Redesigning a minibinder against an integral membrane protein from Streptococcus

The target is an integral membrane protein from Streptococcus, possibly one domain of it: MSQIDLQKLTKKNQEFIHIATQQFLKDGKTDAEIKAVFEEVLPKILEEQAKGTTARSLYGAPTHWAHSFTVKEQYEKSIQKKMMIQNS
The starting binder is a 72-residue minibinder: MTIAEEYVKKIEEGKTNREFLERLSDSYDEVKDNGIEVFGLSEEEKEEIFDIFMKMLSDILNGKTNPDKAQQ

Here is the predicted structure of the unmutated complex.
């Protein structure tokens, strides 16, 4: 989705998104990086909320879920950096 | 202008988009945890504030300027 519309979310899902955003900001993510994550996951969140399923039940705690994107990114950078040093 | 709109406008004043995002995140917690007990906000007023927060977060992520900065 090319445009984020968080007002479509239920109150519980807005709370999930708020907490996730706090974690993204704490992790130093840029606005563009945060948008990219939400573009990826909001279609699923919207689909499931229409069925009565919360984002929290889909993904677990919003802080842990949000931080996982940074953990994955740091791990990938760490492997890439190791490979460059070993091959130099 | 409603109490909710006035509150959000005060948070927004004089900030870059990044500063506003950080302050908005903190202000959500303040309203949620303290809004009724400290500020005397009704549940309807809190819901309106949360709606405005989500709209402004959406606008920032979509690359729209803060209204105070739209006059460039």
């Amino acid at each position: 989705m090319s445009q984020i519309d968080l007002q479509k979310l239920t109150k519980k899902n807005q709370e999930f998104i708020h907490i996730a955003t706090q974690q993204f900001l704490k992790d130093g993510k840029t606005d563009a990086e945060i948008k990219a994550v939400f573009e990826e996951v909001l279609p699923k969140i919207l689909e499931e909320q229409a069925k009565g399923t919360t984002a929290r039940s889909l993904y677990g705690a919003p802080t842990h879920w949000a931080h996982s994107f940074t953990v994955k990114e740091q791990y990938e950078k760490s492997i890439q950096k190791k490979m460059m040093i070993q091959n130099s | 202008m409603t109490i909710a709109e006035e509150y959000v406008k005060k948070i927004e004043e004089g900030k870059t988009n990044r500063e506003f995002l950080e302050r908005l995140s903190d202000s959500y917690d303040e309203v949620k945890d303290n809004g009724i007990e400290v500020f005397g906000l009704s549940e309807e007023e809190k819901e309106e504030i949360f709606d405005i927060f989500m709209k402004m977060l959406s606008d920032i992520l979509n690359g729209k300027t803060n209204p105070d900065k739209a006059q460039q």
Every structure and every effect on binding described here is computed, presumably a reasonable guess, and none of it is a measured result.

The first design is Ile60Phe + Lys64Val + Pro67Arg, all on the binder's helix 3, and predicted affinity increases by a large margin. Ile60 makes only slight contact with the target's Asp31, while Phe60 packs against it. Lys64 gives up a marginal contact with the target's Gln3, and Arg67 touches nothing yet. Binder residues Asn17 and Leu21 also gain contact with Asp31, Asn17 through a hydrogen bond. The larger Phe60 surface may help, but the three edits are not separated. All three carry forward.

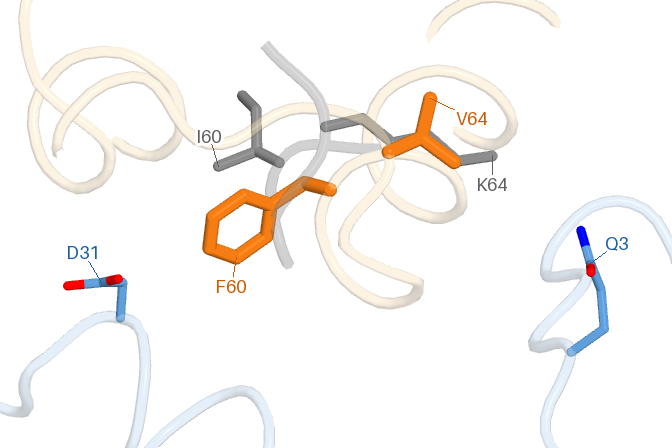
Ile60Phe and Lys64Val on the binder, with target residues Gln3 and Asp31 (old side chains gray, new ones orange, target blue). The close-ups each come from a single predicted structure, whose polar contacts are dashed; the text counts only contacts that most of the models share.

Next comes Asp51Glu + Phe60Leu + Asp68Met, again on helix 3, and it is predicted to diminish binding severely. Asp51 holds the target's Gln7 through its own backbone and forms a salt bridge with Lys11. Glu51 keeps the backbone bond but loses the salt bridge, although its charge is the same. Leu60 has little of Phe60's contact with Asp31, and Asn17 and Leu21 lose theirs. Position 68 is clear of the target throughout. The smaller side chain at 60 is a plausible contributor, and the baseline stays.

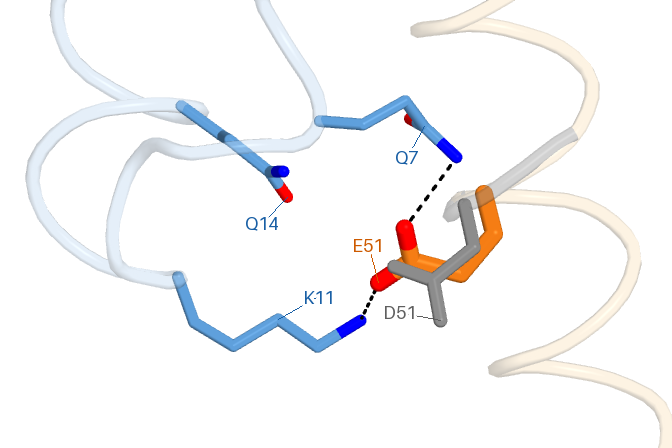
Asp51Glu on the binder, with target residues Gln7, Lys11 and Gln14.

Arg18Phe + Phe60Ser follows, and the predicted effect is strongly negative. In the baseline, Arg18 on helix 2 packs against the target's Leu25 and hydrogen-bonds to the backbone of Leu25 and Lys29. Phe18 cannot make those side-chain hydrogen bonds, and Ser60 is much smaller than the Phe60 that covers Asp31. The model no longer places this binder with confidence, so its new contacts cannot be read and the two edits cannot be told apart. Neither is kept.

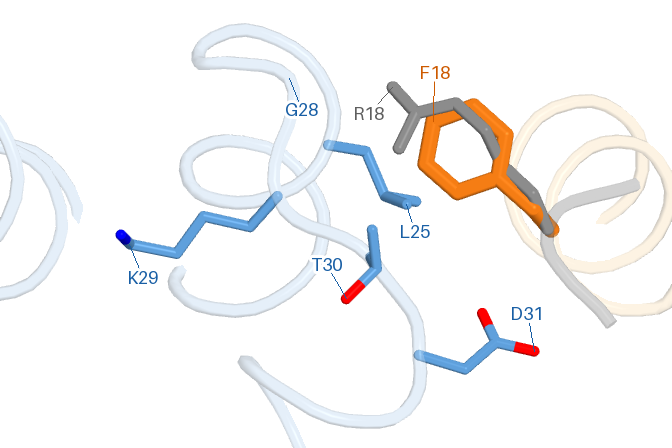
Arg18Phe on the binder, with target residues Leu25, Gly28, Lys29, Thr30 and Asp31.

With Arg18Asn + Glu47Lys, predicted affinity decreases plainly. Asn18 is shorter than Arg18, loses both backbone hydrogen bonds and only grazes Leu25. On helix 3, Glu47 packs against the target's Lys11, whereas Lys47 has no steady contact, and the neighboring Asp51 loses its salt bridge to the same lysine. Placing a positive charge near Lys11 probably costs something, though the loss at 18 may matter as much. The baseline is unchanged.

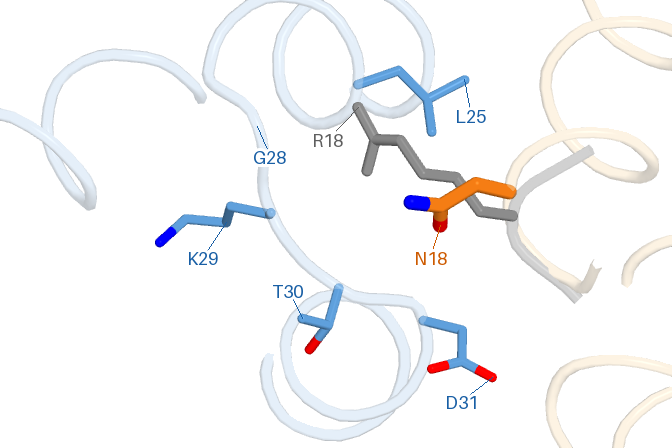
Arg18Asn on the binder, with target residues Leu25, Gly28, Lys29, Thr30 and Asp31.

Asn17His + Leu21Lys + Ser25Trp changes three helix 2 positions, and it is expected to reduce affinity greatly. Before the edits, Asn17 hydrogen-bonds to Asp31, Leu21 packs on Leu25 and Asp31, and Ser25 hydrogen-bonds to Gln22. Afterward the binder has no reliable predicted placement. Trp25 is far bulkier than serine, and Lys21 puts a charge where a greasy side chain met Leu25; either could be to blame. All three edits are dropped.

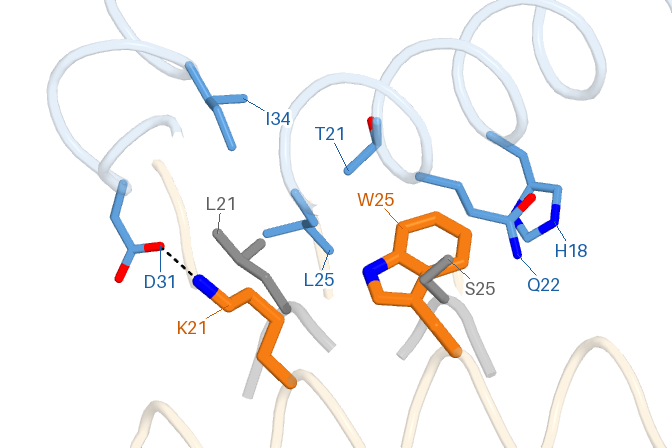
Ser25Trp and Leu21Lys on the binder, with target residues His18, Thr21, Gln22, Leu25, Asp31 and Ile34.

For Glu22Phe + Phe50Tyr + Asp51Ser, predicted affinity is essentially unchanged. Phe22 packs on Leu25 as Glu22 does, and Tyr50 stays at the margin near Gln14, as Phe50 does. Ser51 loses the salt bridge to Lys11 but keeps the backbone bond to Gln7 and adds a side-chain hydrogen bond to it. That new polar contact may offset the lost charge pair. With no gain, the baseline stands.

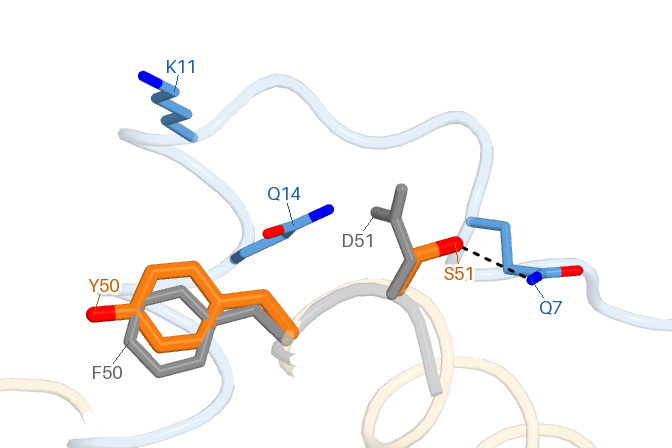
Asp51Ser and Phe50Tyr on the binder, with target residues Gln7, Lys11 and Gln14.

The design Asn17Ser + Glu48Lys is predicted to boost binding, by a clear but not large step. Ser17 does what Asn17 does, hydrogen-bonding to Asp31 and packing on it. Residue 48, on helix 3, has no steady target contact with either side chain. Elsewhere, Leu61 gains packing on Ile34 while Arg18 loses its packing on Leu25. These contacts do not really explain the improvement. Both edits join the baseline.

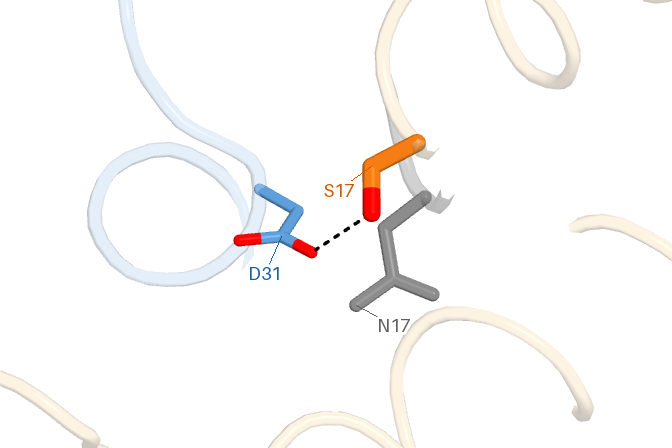
Asn17Ser on the binder, with target residue Asp31.

Arg18Lys + Tyr28His, both on helix 2, leaves predicted affinity about where it was. Lys18 keeps the positive charge but loses the hydrogen bond to the backbone of Leu25 and has no steady contact. His28 still packs on the target's His18, as Tyr28 does, and adds a hydrogen bond to Glu15. The gain at 28 may balance the loss at 18. The baseline keeps Arg18 and Tyr28.

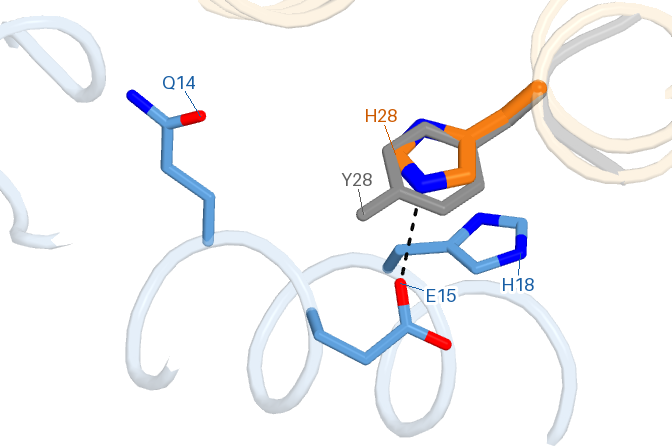
Tyr28His on the binder, with target residues Gln14, Glu15 and His18.

With Gly14Ala + Asp68Leu, predicted affinity increases plainly. Residue 14 sits in a loop and residue 68 on helix 3, and neither has a steady target contact before or after. The model even loses some contacts: Phe60 with Asp31, and backbone hydrogen bonds from Leu61 and Val64 to Lys35. The contacts therefore leave the gain unexplained. Both edits carry forward.

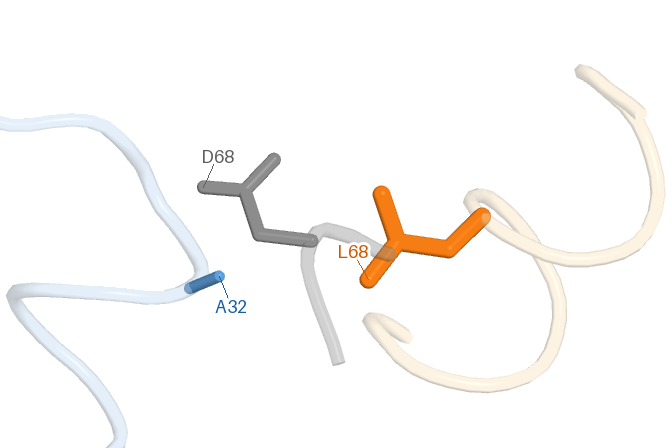
Asp68Leu on the binder, with target residue Ala32; the old binder is laid onto the new pose.

Ser25Lys + Asn62His is expected to reduce affinity by a large amount. Ser25 hydrogen-bonds to Gln22. Asn62, on helix 3, packs on Gln3 and Ile4 and hydrogen-bonds to the backbone of Ile4. Once both are replaced, the binder's position becomes uncertain. Each new side chain is larger than the one it replaces, which may disturb a close fit, but the edits are not separated. The baseline holds.

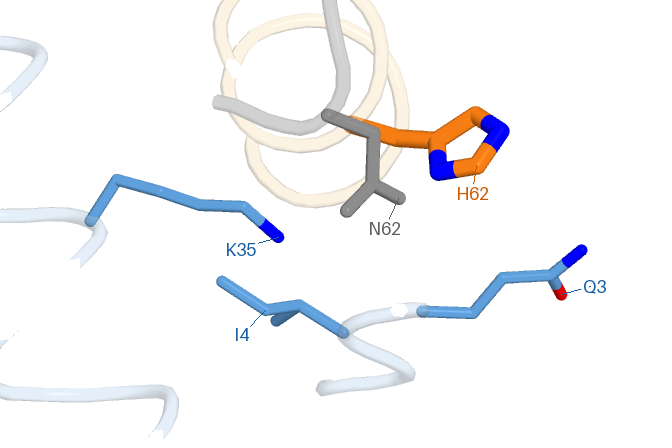
Asn62His on the binder, with target residues Gln3, Ile4 and Lys35.

Ser25Phe + Thr65Asp also has a strongly negative predicted effect, despite adding contacts. Phe25 packs on His18, Thr21, Gln22 and Leu25, but the hydrogen bond from Ser25 to Gln22 is gone. On helix 3, Asp65 forms a salt bridge with Lys35, which Thr65 only grazes. Leu21 loses Asp31, and Glu47 loses its backbone bond to Lys11. Perhaps the bulky ring strains the fit; the contact list alone does not settle it. Neither edit stays.

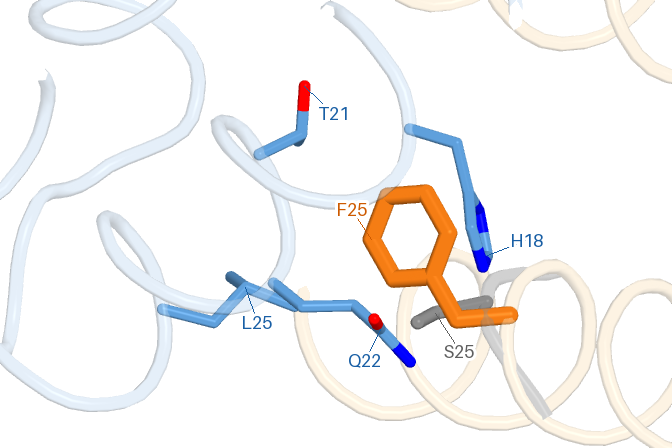
Ser25Phe on the binder, with target residues His18, Thr21, Gln22 and Leu25.

Lys32Glu + Asn62Leu + Val64Phe is predicted to diminish binding severely. Lys32, on helix 2, forms a salt bridge with the target's Glu15, and Glu32 instead sets like charges close together, a likely penalty. Leu62 keeps Ile4 but loses Gln3 and the backbone hydrogen bond. Phe64 packs only on Ala32, where Val64 also reaches Asp31 and Lys35. The share of each edit is unknown, and the baseline remains.

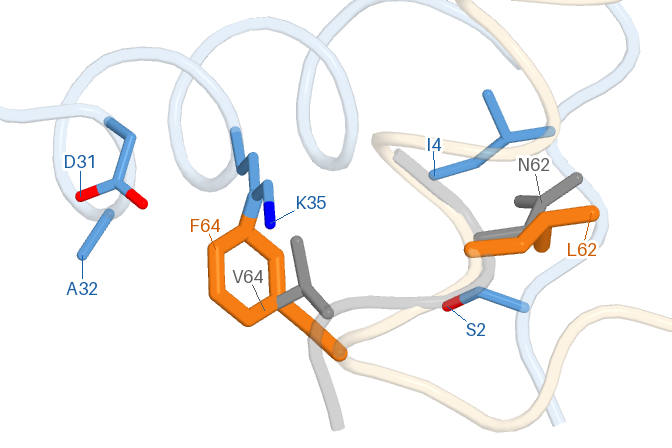
Val64Phe and Asn62Leu on the binder, with target residues Ser2, Ile4, Asp31, Ala32 and Lys35; the old binder is laid onto the new pose.

For Asp29Asn + Leu61Lys + Asn62Leu, predicted affinity decreases sharply. Asp29, on helix 2, hydrogen-bonds to His18 and Gln22. Leu61, on helix 3, packs among Ile4, Ile34, Lys35 and Phe38. A charged Lys61 suits that largely greasy pocket poorly and would sit near the target's own Lys35, a reasonable suspect. The model gives no dependable pose for the variant, so the blame stays shared. Nothing is kept.

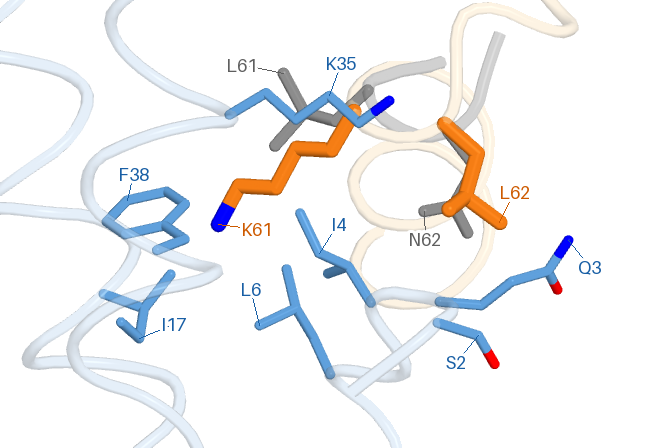
Leu61Lys and Asn62Leu on the binder, with target residues Ser2, Gln3, Ile4, Leu6, Ile17, Lys35 and Phe38; the variant is laid onto the earlier design's pose.

Met54Gln + Lys55Val, on helix 3, is expected to reduce affinity greatly. Met54 packs on Leu6 and Gln14, while Gln54 retains only Gln14. Val55 still packs on Gln7, as Lys55 does. Nearby, Asp51 loses its hydrogen bonds to Gln7 and Gln14. Swapping a greasy side chain for a polar one beside Leu6 probably hurts, but Lys55Val is not cleared. The baseline is retained.

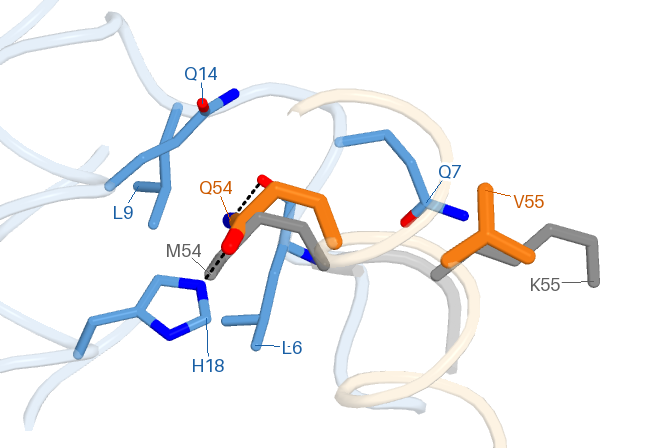
Met54Gln and Lys55Val on the binder, with target residues Leu6, Gln7, Leu9, Gln14 and His18.

Phe50Leu + Ser58Arg produces no real change in predicted affinity. Ser58 packs on Ile4 and hydrogen-bonds to the backbone of Leu6. Arg58 gives those up, packs on Asp5, Leu6 and Gln7, and hydrogen-bonds to Gln7. Leu50 loses only a marginal contact with Gln14. The longer Arg58 seems to trade one set of contacts for another, while Asp51 loses its bonds to Gln7 and Gln14. The baseline stays.

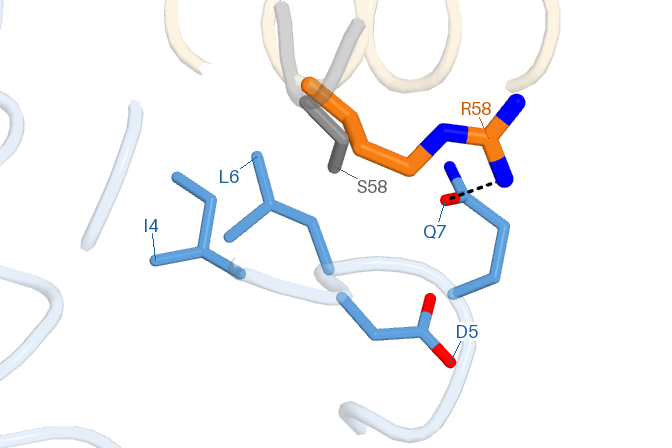
Ser58Arg on the binder, with target residues Ile4, Asp5, Leu6 and Gln7.

Asp51Ser + Leu61Met has a plainly negative predicted effect. Ser51 again loses the Lys11 salt bridge and gains a side-chain bond to Gln7, though this time a bond to Gln14 is lost too. Met61 keeps Ile4, Ile34 and Lys35 but not Phe38. Glu47 picks up a salt bridge with Lys11, which evidently does not compensate. The lost Phe38 packing may contribute. Neither edit is adopted.

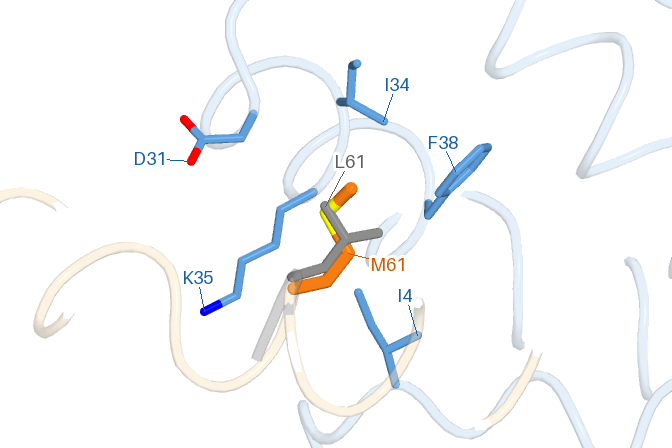
Leu61Met on the binder, with target residues Ile4, Asp31, Ile34, Lys35 and Phe38.

The best design overall is therefore the baseline set by Gly14Ala + Asp68Leu, which also carries Asn17Ser, Glu48Lys, Ile60Phe, Lys64Val and Pro67Arg. Its predicted affinity is far above that of the starting binder, and its Arg67 now forms a salt bridge with Asp31: MTIAEEYVKKIEEAKTSREFLERLSDSYDEVKDNGIEVFGLSEEEKEKIFDIFMKMLSDFLNGVTNRLKAQQ

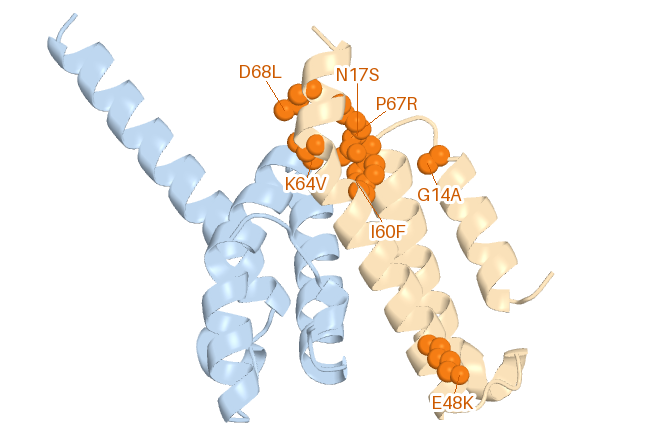
The whole final complex, target pale blue and binder pale orange, with the side chains that differ from the start as orange spheres.

Taken together, the predictions favor a binder that lays helices 2 and 3 along the target's helices and matches each patch in kind. On helix 3, positions 54, 57 and 61 want greasy side chains against Leu6, Ile4, Ile34 and Phe38; Leu61 looks better than lysine and perhaps methionine. Asn62 is best left alone, since histidine and leucine there appear only in designs that fare far worse. Negative charge at 47 and 51 suits Lys11, although Ser51 is tolerated once. Position 64 favors a modest greasy residue such as valine, and position 60 seems to favor phenylalanine over leucine or serine. On helix 2, a small polar residue at 17 serves Asp31, Leu21 covers Leu25, and Lys32 pairs with Glu15. Position 25 favors small serine: tryptophan, lysine and phenylalanine all come with large predicted losses. Arg18 is the safe choice, with lysine tolerated alongside His28, and Asp29 is worth keeping. What to avoid is bulk at 25, like charges facing Glu15 or Lys11, and polar or charged side chains in the greasy patches. Most of these edits are tried in company, so each preference is a lead to test singly, and the gains from edits that never touch the target remain unexplained.